The starting design is an antibody Fv set against an HMA domain-containing protein, on an acidic surface formed by a helix and the neighbouring strands and loops.

Target: MTVTTYRVEGMTCGHCVSSVTSEVSKIEGVTGVNVDLTAKLVTVTSGAALDDTAVGAAVDEAGYELAGRVEARDDDAAGAEKAGACCGSGGCS

Starting design: VH: QVQLVQSGAEVKKPGASVKVSCKASGYDFTWSFIHWVRQAPGQGLEWMGYIFHRTGAAKYNEKFKGKATMTSDTSASTAYMELSSLRSDDTAVYYCARMGRNPSLESYWGQGTTVTVSS VL: DIVMTQSPSTLSASVGDRVTITCKASQSIGSRLAWYQQKPGKAPKLLISDASSLQSGVPSRFSGSGSGTEFTLTISSLQPDDFATYFCQQESLSNTTFGQGTKLEIK

A model of the two together, with the target as the first chain:
Amino acid sequence: MTVTTYRVEGMTCGHCVSSVTSEVSKIEGVTGVNVDLTAKLVTVTSGAALDDTAVGAAVDEAGYELAGRVEARDDDAAGAEKAGACCGSGGCS
Amino acid sequence: QVQLVQSGAEVKKPGASVKVSCKASGYDFTWSFIHWVRQAPGQGLEWMGYIFHRTGAAKYNEKFKGKATMTSDTSASTAYMELSSLRSDDTAVYYCARMGRNPSLESYWGQGTTVTVSS
Amino acid sequence: DIVMTQSPSTLSASVGDRVTITCKASQSIGSRLAWYQQKPGKAPKLLISDASSLQSGVPSRFSGSGSGTEFTLTISSLQPDDFATYFCQQESLSNTTFGQGTKLEIK
Repeated sequence: MTVTTYRVEGMTCGHCVSSVTSEVSKIEGVTGVNVDLTAKLVTVTSGAALDDTAVGAAVDEAGYELAGRVEARDDDAAGAEKAGACCGSGGCS
Repeated sequence: QVQLVQSGAEVKKPGASVKVSCKASGYDFTWSFIHWVRQAPGQGLEWMGYIFHRTGAAKYNEKFKGKATMTSDTSASTAYMELSSLRSDDTAVYYCARMGRNPSLESYWGQGTTVTVSS
Repeated sequence: DIVMTQSPSTLSASVGDRVTITCKASQSIGSRLAWYQQKPGKAPKLLISDASSLQSGVPSRFSGSGSGTEFTLTISSLQPDDFATYFCQQESLSNTTFGQGTKLEIK
């Protein structure tokens, strides 16, 4: 299992969680998605390494913007919290 | 602040090629999509494709496959679009754009690059 | 491809008028519809995204409505700065398409 954390901009609403989760889950091999609205992080669990283009496309389709990837080290950058109830794009509802 | 600045106007003969540049500033260029859109004189807007700069992956409108080539140089924060085998009906204004879909992510367009193809 | 059809193609109106521009999609696009304003020699300016979400800095006299296949842009009271060409766009990362445009002219 691979865990990859991405920085995502524009997530200001709780519906962002459902939109991002839905689009990112469509990527082949993704088994888990965690959205931390406060930290602006999306953590993806997958069977193999992810294609950054596929993640970028999924995030864009959800209405947000991929801004980077947290590089893997011994430090886990996913200080994940439960997502709030806010969404930045018209993907809410 | 986000800004996209395009290269200047070009006058070309049929059969030549042209490379339009789009320099980005004010945000992390590497993790973004840049779209290219054309507008022929007196016509509407026509999407040509996008490039994702992190990977260099591009997707083209089928109409422009073989005509347009999109590349980028992340170290210079610059996207490029090359048009080959120019014809008179390639005369248009070519825009680069970063398209946002919500109030938190605004859309930004370059000023446009006029390409004129004439004998 | 999703075809976006605007009506009318040209609209003549006076300052202070209420105007409505219609955009019809060839198949349902949900609320994924944007409106742009373009003045001669300038890049398009995004006014509205997601059918009804007004962009920052856009005057409140602009509003958008609709879902599915039919959408409207409304300007409640025309100002001199509003005479321009307006385009709708179905919002997709790939294969986005634009309406042919509506030219709003001074009467």

Numbering is sequential along each chain. Heavy-chain W31 lies across the target's strands, while heavy-chain F33 and F52 and light-chain L93 follow its helix from D52 to D60. Heavy-chain L105 rests near target Y64, and heavy-chain R98 and light-chain R32 form salt bridges with target E65 and E61, respectively. Every structure and effect here is computed by a model, with nothing measured in a lab.

The first trial changes S to T at heavy-chain position 107, a CDR-H3 residue with no lasting target contact. The edit is predicted to be neutral. Threonine also stays clear of the target, and serine is retained.

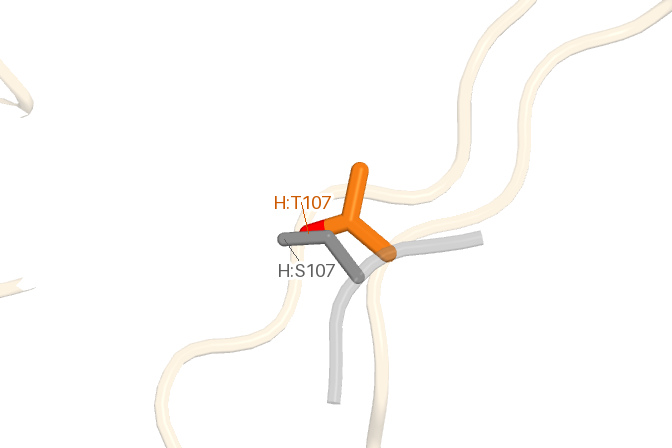
S to T at heavy-chain position 107, old side chain gray and new orange, with no target residue (blue in close-ups) near enough to draw. Each close-up shows one of several predicted models, with close polar atoms joined by dashes; the text goes by what most predictions agree on, which may be fewer bonds.

Next comes F to Q at heavy-chain position 52, in CDR-H2, where the ring leans on target D52 and T53. The variant is less likely to bind, by the model, and is dropped. It has no reliable placement, perhaps because flexible glutamine cannot supply a flat packing surface.

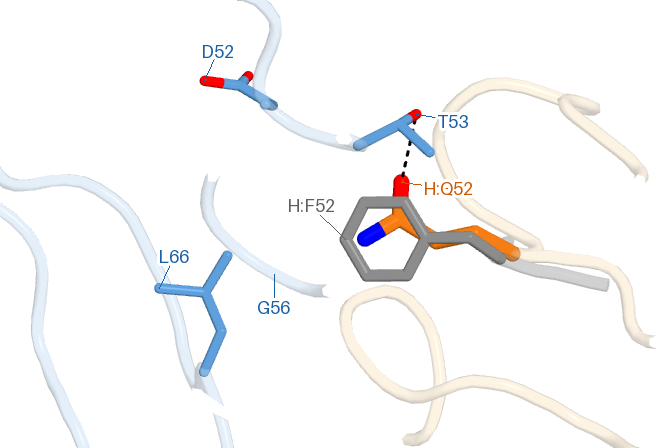
F to Q at heavy-chain position 52, with target D52, T53, G56 and L66.

The same ring, against target D52 and T53, is then edited from F to Y at heavy-chain position 52. This is predicted to boost binding and becomes the best design so far. Tyrosine rests on target T53, while heavy-chain T55 now meets target D52 and heavy-chain S32 hydrogen-bonds to target E65. Keeping the ring while adding a hydroxyl may settle the loops against this polar edge.

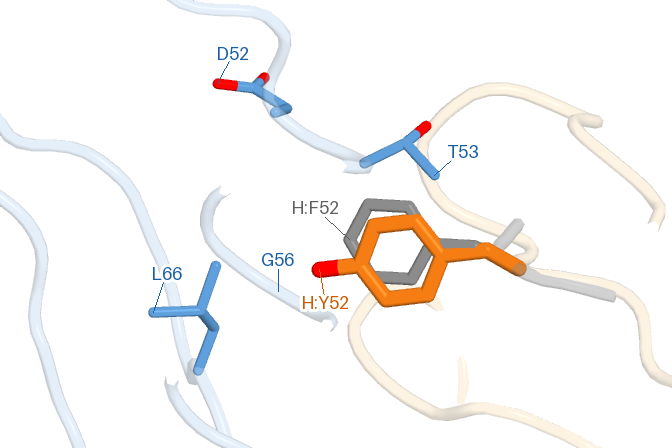
F to Y at heavy-chain position 52, beside target D52, T53, G56 and L66.

In CDR-L3, L to N at light-chain position 93 replaces a side chain nestled against target A57 and D60. The edit is predicted to be very damaging, so leucine stays. The model cannot confidently place the variant, suggesting that the small target alanine needs a nonpolar partner.

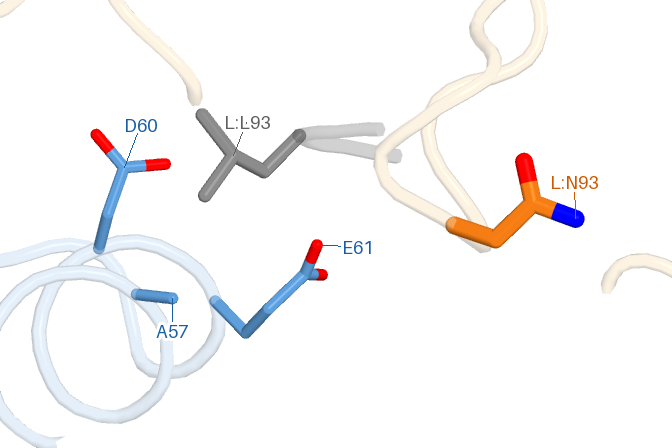
L to N at light-chain position 93, overlaid on the earlier pose with target A57, D60 and E61.

L to H at heavy-chain position 105 alters a CDR-H3 contact with target Y64 and E65. It is predicted to be tolerated, without displacing the best design so far. Histidine keeps the Y64 contact, which may be what matters here. Heavy-chain R101 gains a hydrogen bond to the target E61 backbone, while heavy-chain S32 loses its bond to target E65.

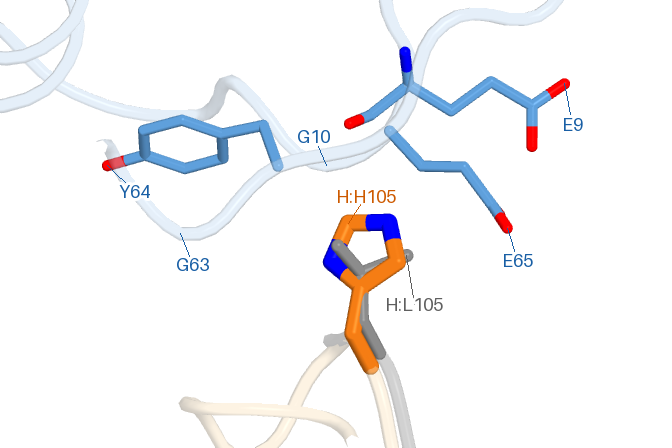
L to H at heavy-chain position 105, among target E9, G10, Y64 and E65.

Y to K at heavy-chain position 52 exchanges the ring on target T53 for a positive charge. By the model, this variant is far less likely to bind, and tyrosine remains. No dependable pose emerges. Although acidic target D52 is nearby, the glutamine and lysine results together suggest a need for aromatic packing.

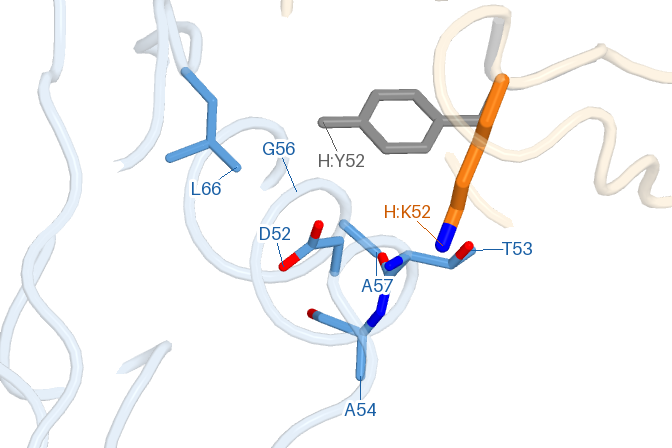
Y to K at heavy-chain position 52, overlaid on the earlier pose near target D52, T53 and G56.

The next trial makes D to T at light-chain position 50, a CDR-L2 site without a persistent target contact. Removing this charge is predicted to be harmless but brings no gain, and the edit is left behind. Threonine finds no regular partner either.

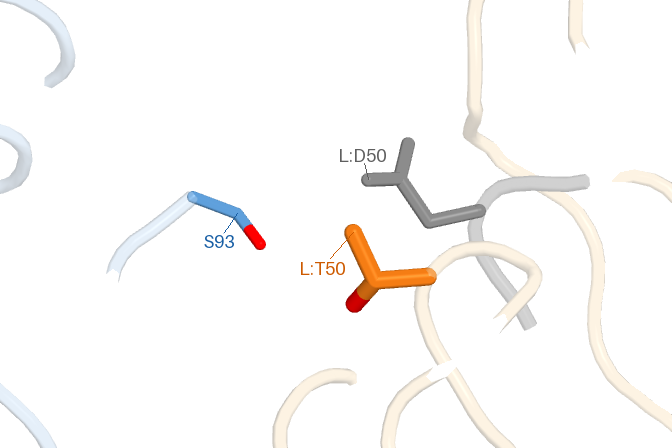
D to T at light-chain position 50, with target S93.

F to L at heavy-chain position 33 replaces the CDR-H1 ring covering target G56, A57 and D60. It is predicted to diminish binding sharply and is discarded. The pose becomes uncertain. Glycine and alanine leave a shallow patch on the helix, which a broad ring probably covers better than branched leucine.

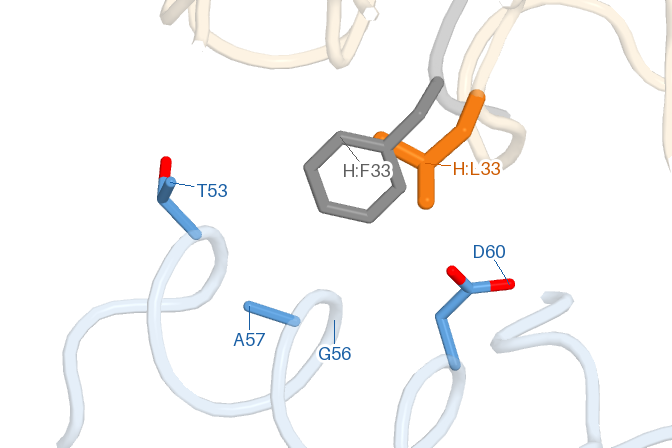
F to L at heavy-chain position 33, facing target T53, G56, A57 and D60.

In the same loop, W to Y at heavy-chain position 31 changes the residue spanning target D52 and L66 through R69. The edit is predicted to be strongly deleterious, and tryptophan is kept. The model finds no convincing arrangement, possibly because a single ring cannot span the surface that the larger indole covers.

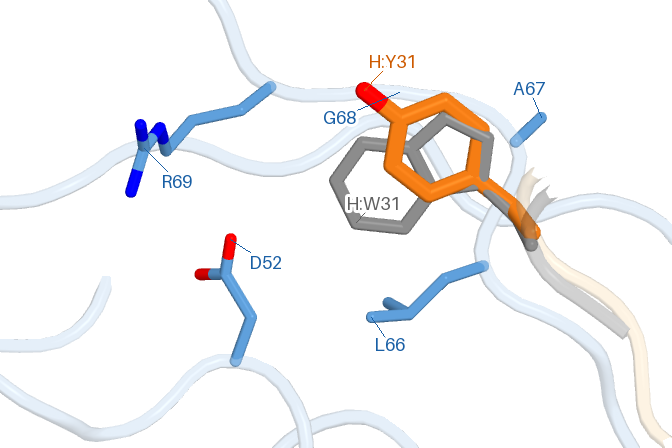
W to Y at heavy-chain position 31, overlaid on the earlier pose with target D52 and L66 through R69.

M to L at heavy-chain position 99 concerns a CDR-H3 residue that does not consistently reach the target. The effect is predicted to be neutral, so methionine stays. Leucine makes no lasting contact either, though heavy-chain R101 trades a salt bridge with target D60 for a hydrogen bond to the target E61 backbone.

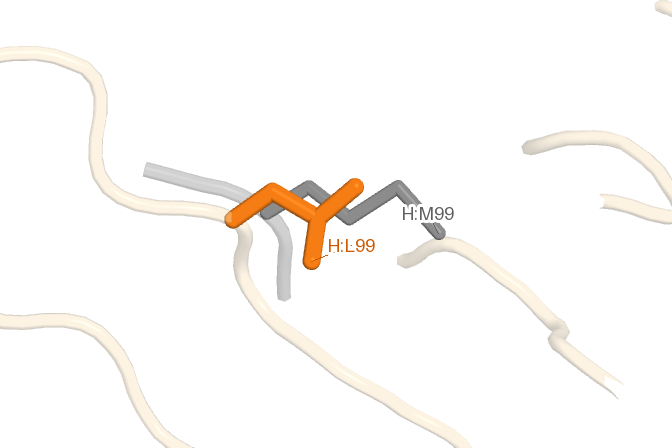
M to L at heavy-chain position 99, with no target residue near enough to draw.

Next door, G to K at heavy-chain position 100 adds a side chain where glycine has no stable contact. This is predicted to be highly beneficial and gives the best design so far. Lysine forms salt bridges with target D60 and E65, and placing a positive charge between those acids probably drives the gain. Heavy-chain R101 and N102 gain hydrogen bonds to the backbones of target E61 and G10, respectively. Meanwhile, heavy-chain R101 loses its bridge to target D60, and heavy-chain S32 and L105 let go of target E65.

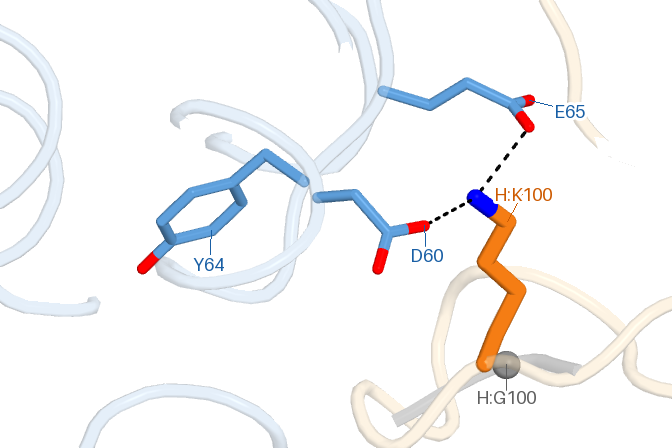
G to K at heavy-chain position 100, with target D60, Y64 and E65.

L to Q at heavy-chain position 105 replaces a leucine now lying against target E9, G10 and Y64. The change is predicted to be very harmful and is not kept. Glutamine only grazes the target and leaves Y64. Heavy-chain N102 loses its hydrogen bond to the target G63 backbone, though light-chain S92 gains one to target E61. Packing against Y64 may be what leucine and histidine offer, although histidine's trial uses an earlier design.

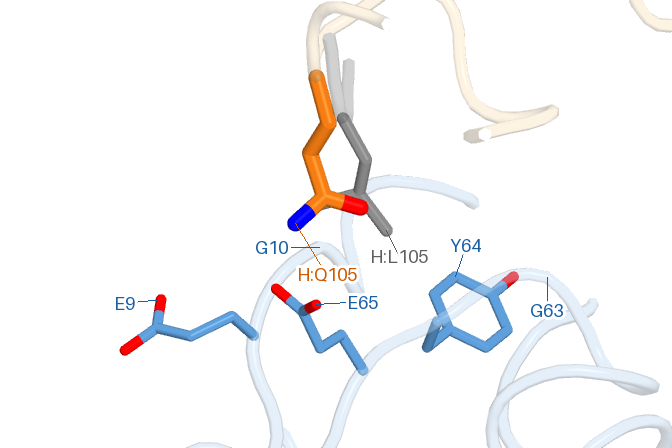
L to Q at heavy-chain position 105, among target E9, G10, G63, Y64 and E65.

W to M at heavy-chain position 31 removes the indole touching target Y6, D52 and L66 through R69. The variant is much less likely to bind, by the model, and is set aside. Methionine contacts target E9, E65 and A67, abandoning most of the original patch. Like tyrosine, it seems to lack the necessary breadth.

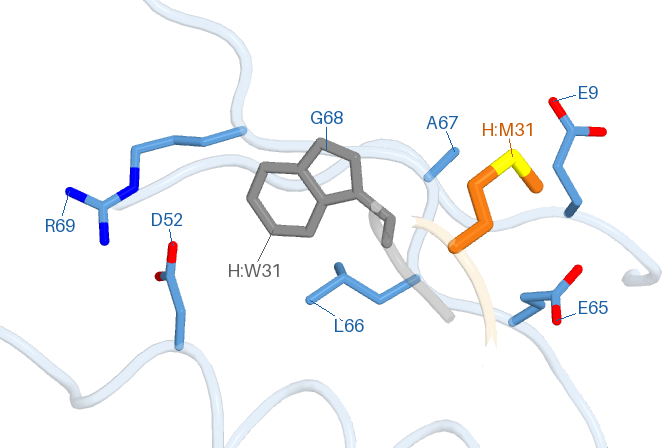
W to M at heavy-chain position 31, with target E9, D52 and E65 through R69.

D to N at heavy-chain position 28 edits a CDR-H1 residue that just brushes target A67. It is predicted to be helpful and is carried forward into the best design so far. Asparagine hydrogen-bonds to the A67 backbone. Its amide can donate a hydrogen bond where aspartate cannot, and shedding a negative charge may also suit this acidic target.

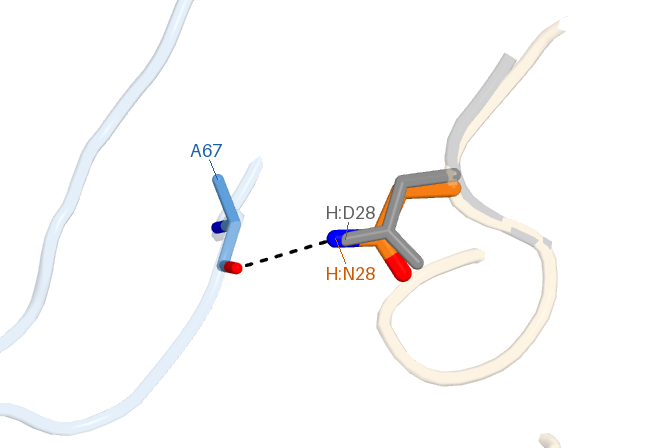
D to N at heavy-chain position 28, beside target A67.

S to T at light-chain position 52 adds a methyl group at a CDR-L2 site with no sustained contact. The edit is predicted to be neutral and is not adopted. Threonine likewise leaves the target unengaged.

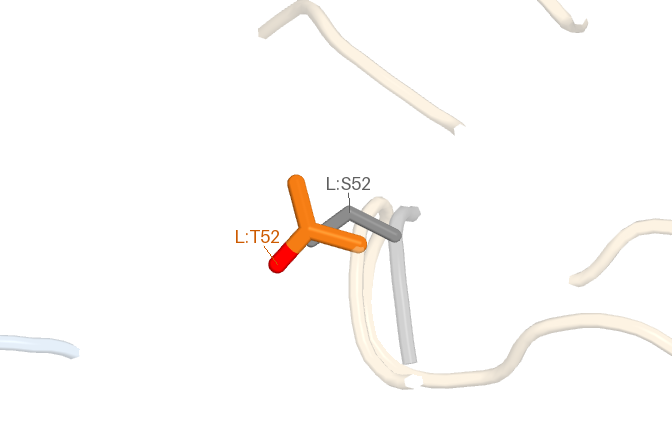
S to T at light-chain position 52, with no target residue near enough to draw.

S to E at heavy-chain position 104 changes a CDR-H3 residue that skims target G10. It is predicted to be tolerated, leaving the best design so far unchanged. Glutamate only brushes target T12, so its charge is probably too peripheral to matter.

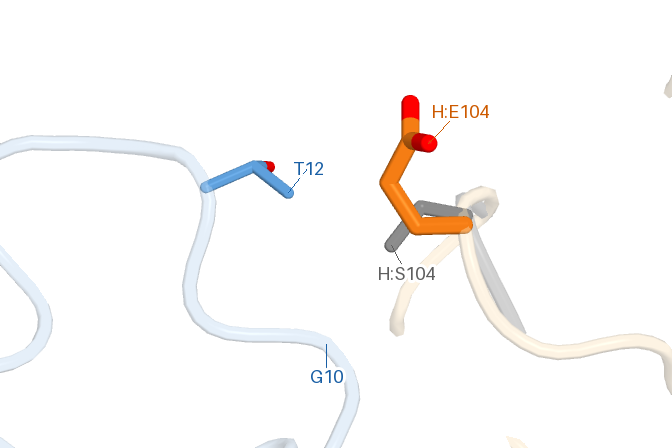
S to E at heavy-chain position 104, near target G10 and T12.

The best design overall carries three heavy-chain edits: D to N at position 28, F to Y at position 52 and G to K at position 100. By the model, it is far more likely to bind than the starting design, and its interface is confidently predicted.

Final design: VH: QVQLVQSGAEVKKPGASVKVSCKASGYNFTWSFIHWVRQAPGQGLEWMGYIYHRTGAAKYNEKFKGKATMTSDTSASTAYMELSSLRSDDTAVYYCARMKRNPSLESYWGQGTTVTVSS VL: DIVMTQSPSTLSASVGDRVTITCKASQSIGSRLAWYQQKPGKAPKLLISDASSLQSGVPSRFSGSGSGTEFTLTISSLQPDDFATYFCQQESLSNTTFGQGTKLEIK

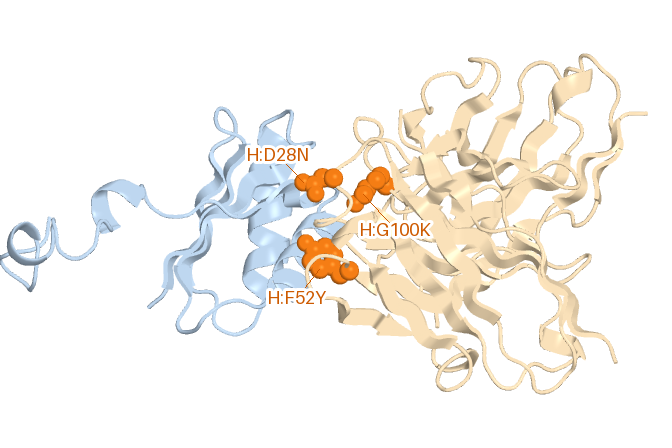
The final complex, target pale blue and binder pale orange, with side chains that differ from the start as orange spheres.

The predictions favor a binder that combines broad packing surfaces with well-placed positive charge. The packing comes from tryptophan at heavy-chain position 31 over the target's strands, and from phenylalanine at heavy-chain 33, an aromatic ring (preferably tyrosine) at heavy-chain 52 and leucine at light-chain 93 along its helix. Heavy-chain 105 appears to need a side chain, such as leucine, that lies against target Y64. Lysine at heavy-chain 100 joins heavy-chain R98 and light-chain R32 in pairing with the target's D60, E61 and E65 cluster, while a neutral amide at heavy-chain 28 meets the target A67 backbone. The predictions argue against shrinking the rings at heavy-chain 31 and 33, and against putting amides or lysine in place of the packing residues, even beside a target acid.